A binder for this site has two kinds of surface to deal with. One is a β-strand offering backbone hydrogen bonds, and the other is a neighbouring helical face where leucines and a valine lie among charged and polar side chains. The target is the transcription factor Pcc1 from Euryarchaeota, and the binder is a nanobody. All structures and binding effects described here are inferred by computation, not measured.

Target sequence: MMHEAIFTFETPDTGVIVRSLLPEAETDGAGRSWGTITETSESSFEIRIRAEDLTALRAALNTWLRLVQIAEEMVQTTKKAGRTNE

Starting nanobody: QWQLVESGGGLVQAGGSLRLSCTASGFTLSDYRTAWYRQTAGNEREWVAFILSNGFLVYAKSVKGRFTISRDNAKNTVYLQMNSLKPEDTAVYYCATEDIDSYDGEPDHWGQGTPVTVSS

Structure prediction before any mutation:
């Protein structure tokens, strides 16, 4: 049975985060789960996860949450560097 | 000793609101990812909302626009504001923490749960 979860994220940095994570959406490790990332507005995006069982769904969700956190932190670092150049 | 204590659950009419609280003792919540889960009888727990250790907010689609997660680091407390409640939101709500560095697929700490009943 295929399991699915859909999570929404709200951030002013949506476009940058979505673009940085798109390559991850095209890599399904081992074929037990699939993830897609979709920009739903200028300030929101969704991650949709499909998995063959709940264990795979949980693992994929946790992986995506780590990636989103890393991407957000990198965006903040870039913003700080940009401000110091002004 | 590490502890998570939920509060704020109860009985509410459909369309109503509740605010749940989850207070930690023995550890600092902001070092971890904190989540609200919920569980109905005979089903597995489902994710509701997360607040990442850096403060980033994540919601299940079923609750987006109705629920808001937040954290007060000074009080070591995470909240779940639940608005526009529906009977399908009836569940026991749990808060839990997950170590971002040593994740093994399950939350490391769980609260006792706080029951929420939404009557039609």
């Amino acid at each position: 049975m295929m399991h699915e979860a859909i999570f929404t994220f709200e951030t002013p940095d949506t476009g940058v985060i979505v673009r940085s994570l798109l390559p991850e959406a095209e890599t399904d490790g081992a074929g037990r789960s699939w993830g897609t990332i979709t920009e739903t507005s200028e300030s929101s995006f969704e991650i949709r996860i499909r998995a063959e069982d709940l264990t795979a769904l949980r693992a994929a969700l946790n992986t995506w949450l780590r990636l989103v956190q890393i991407a957000e932190e990198m965006v903040q670092t870039t913003k700080k560097a940009g401000r110091t150049n002004e | 000793q590490w502890q998570l204590v939920e509060s704020g659950g109860g009985l509410v009419q459909a369309g109503g609101s509740l605010r749940l609280s989850c207070t930690a003792s023995g550890f600092t919540l902001s070092d971890y990812r904190t989540a609200w889960y919920r569980q109905t009888a005979g089903n597995e727990r489902e994710w509701v909302a997360f607040i990442l250790s850096n403060g980033f907010l994540v919601y299940a689609k079923s609750v987006k626009g109705r629920f808001t997660i937040s954290r007060d680091n000074a009080k070591n407390t995470v909240y779940l504001q639940m608005n526009s409640l529906k009977p399908e939101d009836t569940a026991v709500y749990y808060c839990a923490t997950e170590d971002i560095d040593s994740y093994d697929g399950e939350p490391d700490h769980w609260g006792q749960g706080t029951p929420v009943t939404v009557s039609s």

Numbering runs sequentially along each chain and follows no antibody scheme. Mutations are always in the binder. Each variant is made from and compared with the working design, meaning the best so far, which is initially the starting nanobody.

## Variant 1: F50E, S53T, F56E, V58N

All four mutations fall in CDR2. F50 rests against target F7, L61 and L65, and S53 hydrogen-bonds to target Q69. F56 touches target F9, T11, F45, V68 and E72, while V58 meets target F7, F9 and L65.

In silico, affinity falls far below that of the working design. No reliable pose emerges. Replacing three hydrophobic contacts with charged or polar groups probably makes the interface costly to bury, though no single mutation can be blamed.

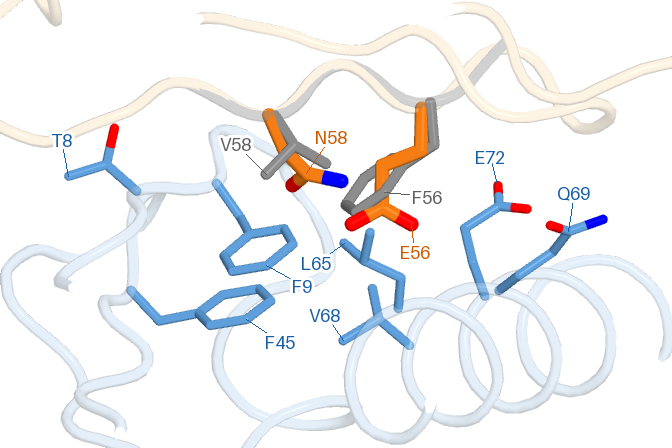
F56E and V58N are overlaid on the earlier pose near target F9, L65 and V68, with old side chains gray, new ones orange and target residues blue. The close-ups each come from a single predicted structure, whose polar contacts are dashed; the text goes by what most predictions agree on, which may be fewer bonds.

## Variant 2: N54F

N54, in CDR2, lies against target Q69, and the mutation swaps its small amide for an aromatic ring. The prediction for N54F is that binding is sharply down. The nanobody cannot be placed with confidence. A plausible reason is that the ring is too bulky for this polar stretch of helix.

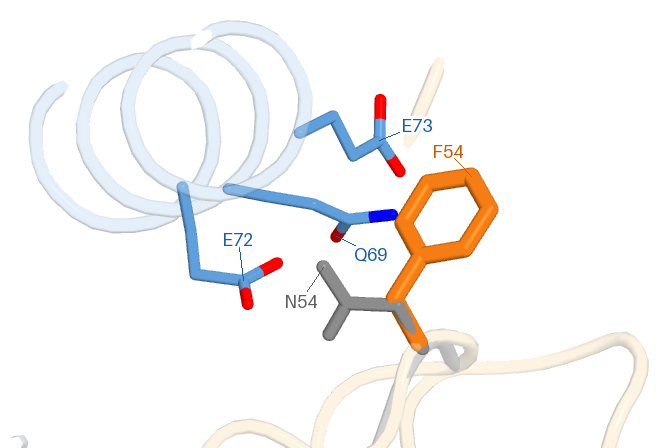
N54F is overlaid on the earlier pose beside target Q69, E72 and E73.

## Variant 3: R33Y, L52N, N54L, G105K

R33 in CDR1 hydrogen-bonds to target N62 and leans on target L65. L52 and N54 both touch target Q69, and G105 in CDR3 grazes target R58 and N62.

Modelled in complex with the target, this variant appears to be a much weaker binder. Its pose is uncertain, so contacts cannot explain the loss. Removing the hydrophobic L52 or bringing a lysine near target R58 could each contribute.

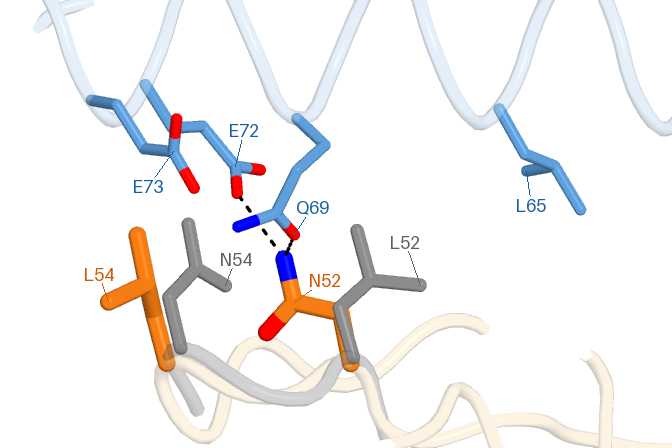
N54L and L52N are shown with target L65, Q69, E72 and E73.

## Variant 4: F56D

The F56 ring spans target F9 and T11 on one side and helical V68 and E72 on the other, and also reaches target F45. For F56D, the computed verdict is worse. There is no dependable pose to inspect, but aspartate presumably gives up hydrophobic packing and brings a negative charge close to target E72.

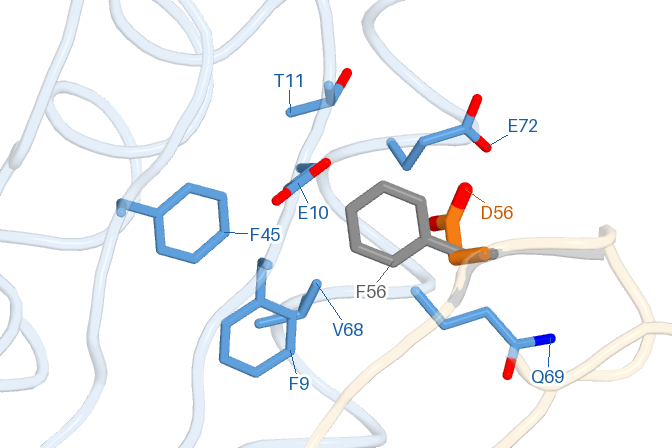
F56D is overlaid on the earlier pose among target F9, T11, F45, V68 and E72.

## Variant 5: V58I

V58 sits against target F7, F9 and L65, and isoleucine lengthens it by one carbon. Computed affinity declines relative to the working design. The binding mode is unresolved. Since the side chain stays hydrophobic, the loss suggests a snug space with little room for growth.

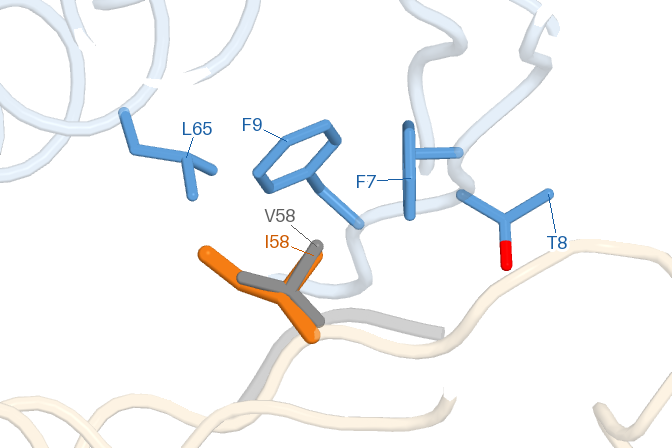
V58I is shown with target F7, T8, F9 and L65.

## Variant 6: V58D

Here a carboxylate replaces the same valine against target F7, F9 and L65. The prediction for V58D is that binding is steeply down. Again no pose is trustworthy. Burying a charge among nonpolar residues likely costs more than the extra bulk of isoleucine, so both size and polarity seem to matter here.

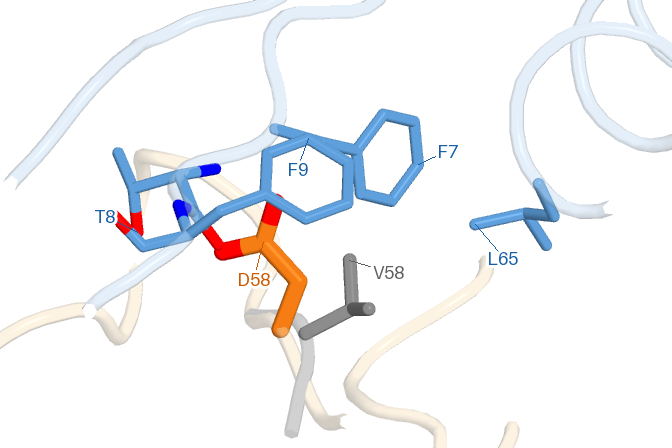
V58D is overlaid on the earlier pose next to target F7, F9 and L65.

## Variant 7: R33K, N54D, Y103D, G105D

R33 contacts target N62 and L65, and N54 contacts target Q69. In CDR3, Y103 rests on target N62, while G105 skims target R58 and N62.

In the modelled complex, the variant looks like a far weaker binder. It has no well-defined pose. Three new carboxylates may be expensive to strip of water, and D54 could repel target E72, but these effects cannot be separated from that of R33K.

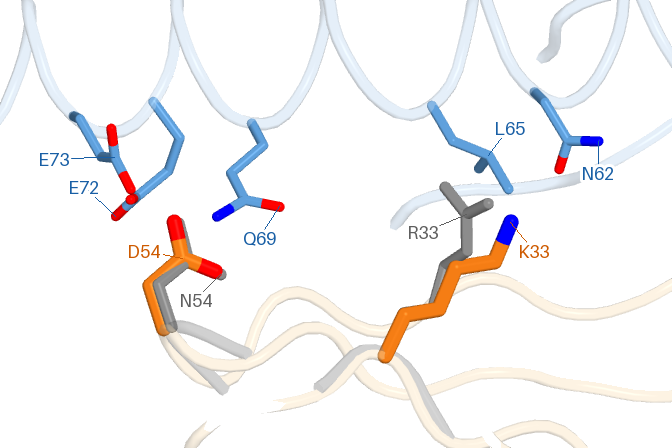
N54D and R33K are overlaid on the earlier pose near target N62, L65, Q69 and E72.

## Variant 8: E106Y

E106, in CDR3, forms a salt bridge with target R58. For E106Y, the computed verdict is better, and the variant becomes the working design.

Y106 now lies against target R58. Binder S102 gains a backbone hydrogen bond to target R66, while binder A60 and Y103 lose their contacts with target F7 and N62, respectively. An aromatic ring can pack well along arginine, which may be worth more than a salt bridge competing with water.

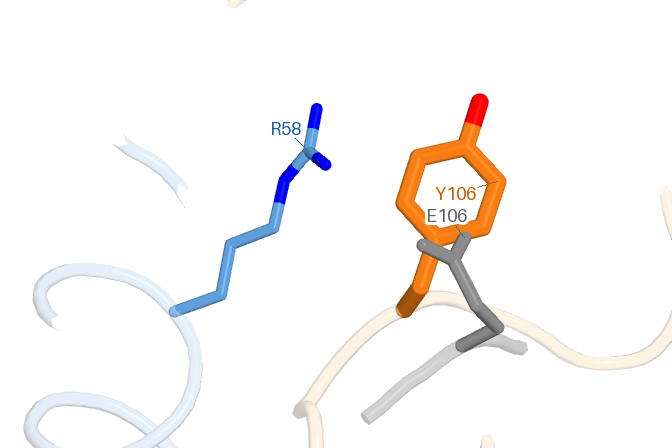
E106Y is shown beside target R58.

## Variant 9: F56V

In the working design, F56 touches target F9, T11, V68 and E72. In silico, affinity improves with F56V, and the mutation is carried forward.

Valine keeps only the contacts with target T11 and E72, but binder L57 gains a backbone hydrogen bond with target E10. Binder N54 moves its hydrogen bond from target E72 to the backbone of target Q69. Binder K61 loses a salt bridge to target E46, and binder K64 stops packing against target E10. The smaller hydrophobic residue may let CDR2 pair further along the target strand.

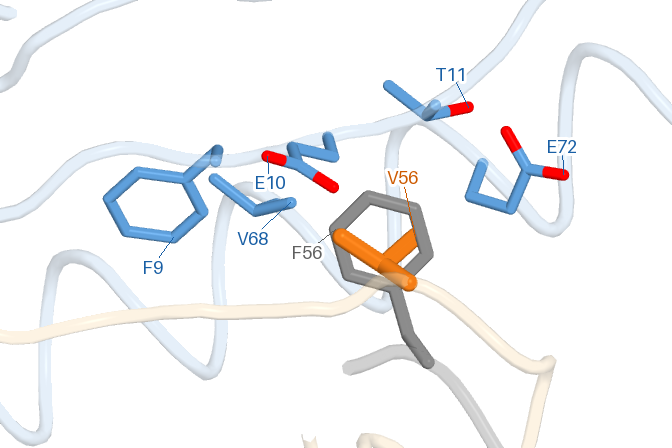
F56V is shown with target F9, E10, T11, V68 and E72.

## Variant 10: R33L, N54G, I100L, S102D

R33 hydrogen-bonds to target N62 and touches target L65. N54 bonds to the backbone of target Q69 and touches target E72. In CDR3, I100 only brushes target R66 and Q69, as S102 does target N62. The prediction for this set is that binding is up, and all four mutations join the working design.

L33 keeps the contact with target L65, and L100 settles against target L65, R66 and Q69. G54 hardly reaches the target, and D102 has no lasting contact. Binder V56 gains target F9 and V68, and binder L52 also reaches V68, although binder V58 loses target L65. Better hydrophobic coverage of the helix is a likely explanation, with the credit belonging to the set.

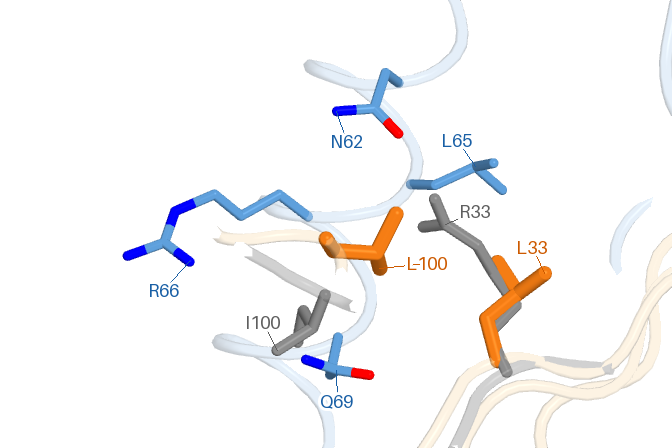
I100L and R33L are shown with target N62, L65, R66 and Q69.

## Variant 11: G105A

G105 makes only glancing contact with target R58 and N62. Modelled with the target, G105A seems to bind about as well as the working design, and it is not kept.

Alanine just brushes target A59 and N62. Binder W47 adds a contact with target L54, and binder D104 a backbone hydrogen bond to target N62, without evident benefit. The methyl group probably buries too little surface to matter.

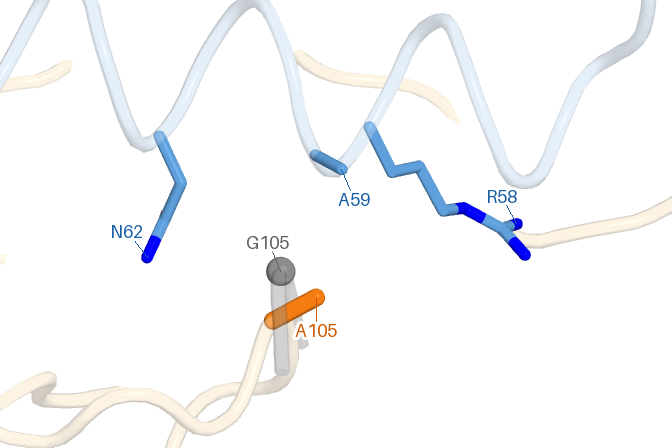
G105A is shown near target R58, A59 and N62.

## Variant 12: Y59E

Y59, in CDR2, pairs its backbone with target T8 and rests against target E10. For Y59E, the computed verdict is worse.

The backbone bond survives, but E59 now sits near the like charge of target E10, and binder K64 loses its salt bridge to that residue. Charge repulsion and the lost packing are the likely causes.

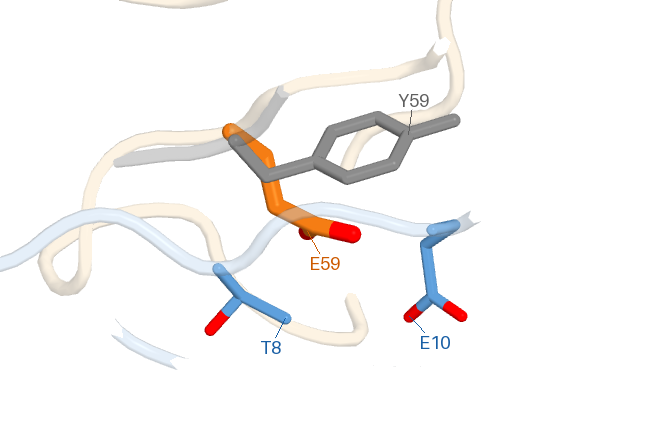
Y59E is shown with target T8 and E10.

## Variant 13: V56F

V56 now contacts target F9, T11, V68 and E72, and this mutation restores the original phenylalanine. In silico, affinity drops far below that of the working design.

The ring reaches target I17 but loses target F9, and binder L52 comes away from target V68. It seems too large for the current packing, which agrees with the earlier predicted gain from F56V.

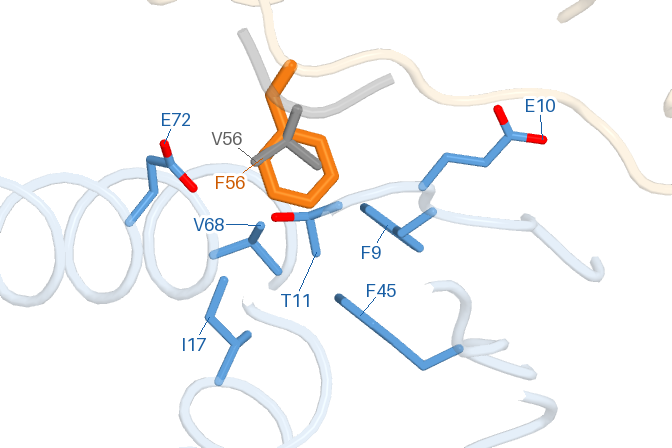
V56F is shown among target F9, T11, I17, V68 and E72.

## Variant 14: L52I

L52, in CDR2, lies across target V68 and Q69. The prediction for L52I is that binding is essentially flat, so leucine stays. Isoleucine touches the same residues, suggesting that this spot tolerates a change in branching when size and hydrophobicity are preserved.

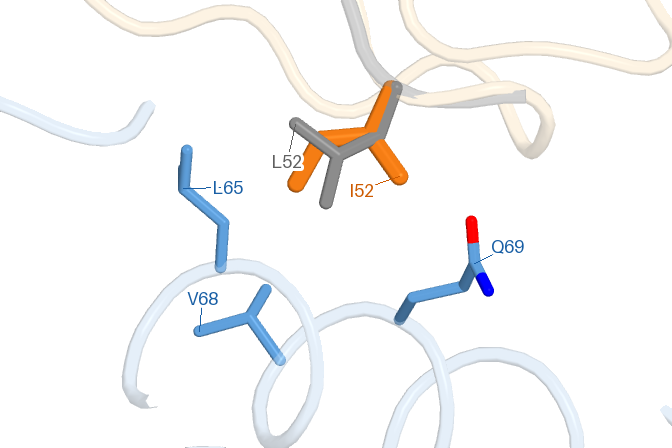
L52I is shown with target L65, V68 and Q69.

## Variant 15: L57K, Y59E, Y103W, Y106E

L57 and Y59 pair through their backbones with target E10 and T8, and Y59 also leans on target E10. Y103 now rests on target R66, and Y106 on target R58. In the modelled complex, this variant appears to be a weaker binder.

Both backbone bonds persist, and W103 shifts to target N62. E106 has no stable partner, E59 lies close to target E10, and the salt bridge from binder K64 disappears. Y59E is unfavorable alone and may account for the decline, although reversing E106Y could contribute.

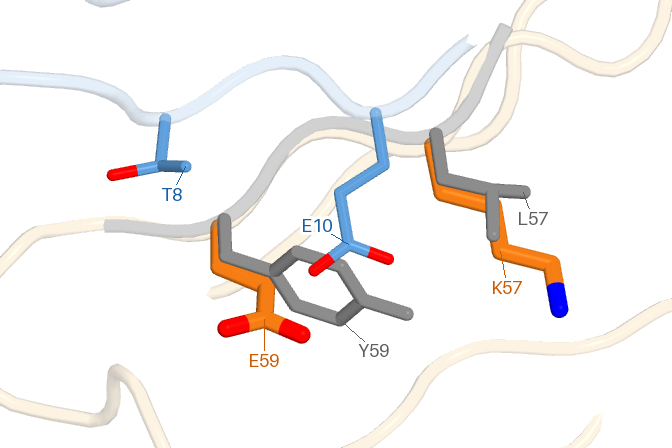
Y59E and L57K are shown with target T8 and E10.

## Variant 16: G105D

This mutation puts an acid in place of G105, which lightly touches target R58 and N62. For G105D, the computed verdict is no real difference, and glycine stays.

D105 meets target A59 and makes a backbone hydrogen bond to target N62, which also bonds to binder E98. These polar gains may only repay the cost of displacing water. Like G105A, the result points to a tolerant position.

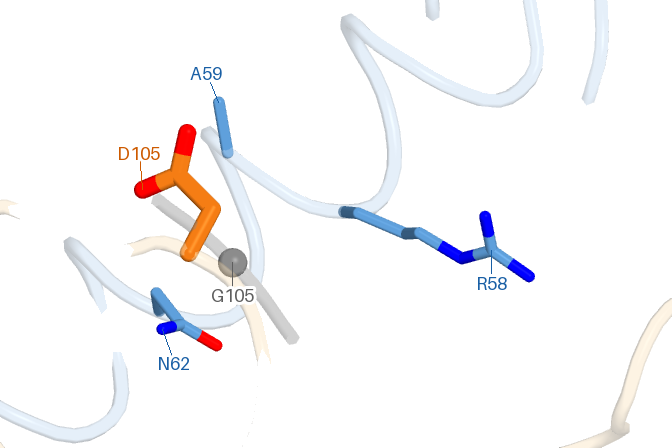
G105D is shown near target R58, A59 and N62.

## Variant 17: V56N

V56 fits among target F9, T11, V68 and E72, and asparagine is a polar replacement of similar size. Computed affinity declines sharply relative to the working design.

N56 hydrogen-bonds to target T11 and still touches target E72, but loses target F9 and V68. Binder E44 also leaves target L54. The new bond apparently cannot replace the nonpolar packing, so small size alone is not enough here.

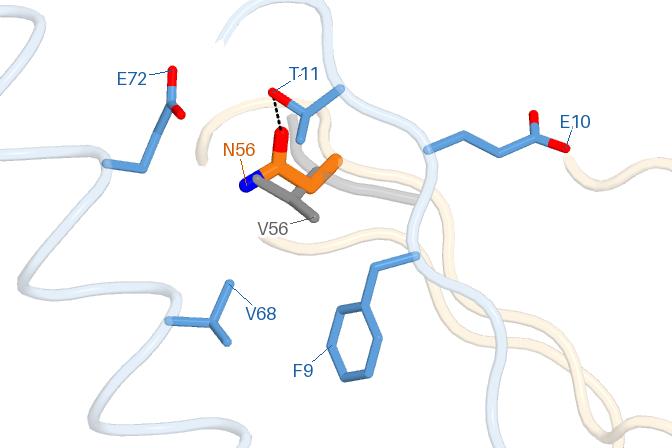
V56N is shown with target F9, T11, V68 and E72.

## Variant 18: S53P

S53, in CDR2, hydrogen-bonds to target Q69. The prediction for S53P is that binding stays about level, and serine is retained. Proline rests against target Q69, while the backbone of binder G54 supplies a hydrogen bond to it, which may offset the missing hydroxyl.

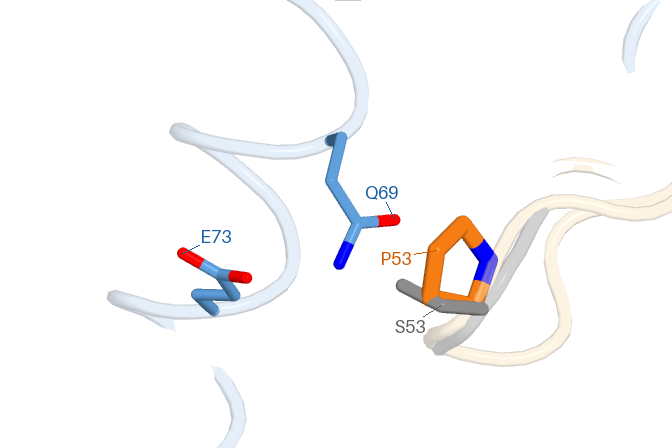
S53P is shown beside target Q69 and E73.

## Variant 19: L33W, F50W, V58Y, Y59N

L33 touches target L65, F50 touches target L61 and L65, and V58 touches target F7 and F9. Y59 pairs with target T8 and lies against target E10.

Modelled with the target, the variant seems a far weaker binder. No reliable pose is found. Enlarging three central side chains together probably overfills the interface, in line with V58I, though the individual effects are unknown.

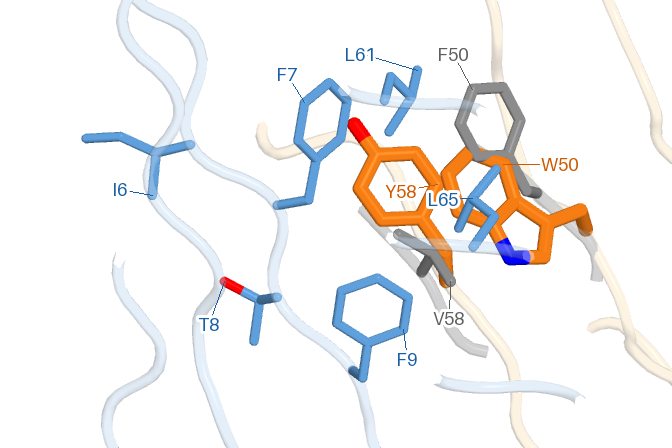
F50W and V58Y are shown with target F7, F9, L61 and L65.

## The final design

The best design overall is variant 10, which carries R33L, N54G, F56V, I100L, S102D and E106Y. It is predicted to bind far better than the starting nanobody.

Final sequence: QWQLVESGGGLVQAGGSLRLSCTASGFTLSDYLTAWYRQTAGNEREWVAFILSGGVLVYAKSVKGRFTISRDNAKNTVYLQMNSLKPEDTAVYYCATEDLDDYDGYPDHWGQGTPVTVSS

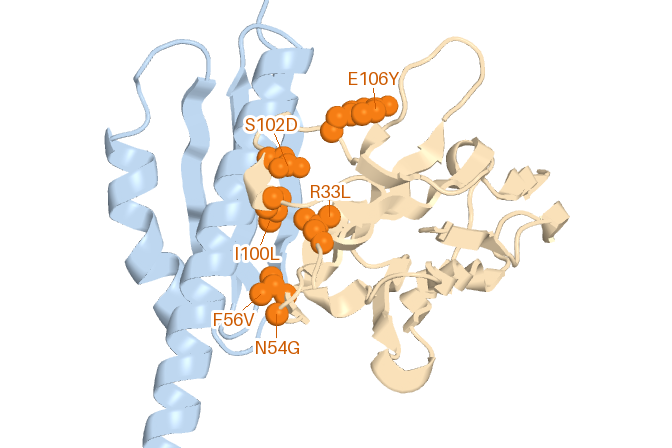
The whole final complex is shown with the target pale blue, the binder pale orange and side chains that differ from the start as orange spheres.

## What this target wants from a binder

The predictions favor strand pairing alongside closely fitted hydrophobic packing. The backbones of binder L57, Y59 and K61 pair with target E10, T8 and I6. Binder W47 and F50, neither tested alone, together cover target F7, L57, L61 and L65.

Binder positions 56 and 58 do best with a compact nonpolar side chain, and valine outperforms every alternative tried at both. Position 52 accepts leucine or isoleucine. Tyrosine is favored over glutamate at 106, against target R58, and at 59, against target E10. Leucines at 33 and 100 and glycine at 54 appear to suit the helix, though they are supported only as part of a set. Positions 53 and 105 tolerate the single mutations tried, with no predicted gain.

The predictions argue against polar or larger residues at binder positions 56 and 58, a bulky ring at 54, an acid at 59 beside target E10, and enlarging several central side chains at once.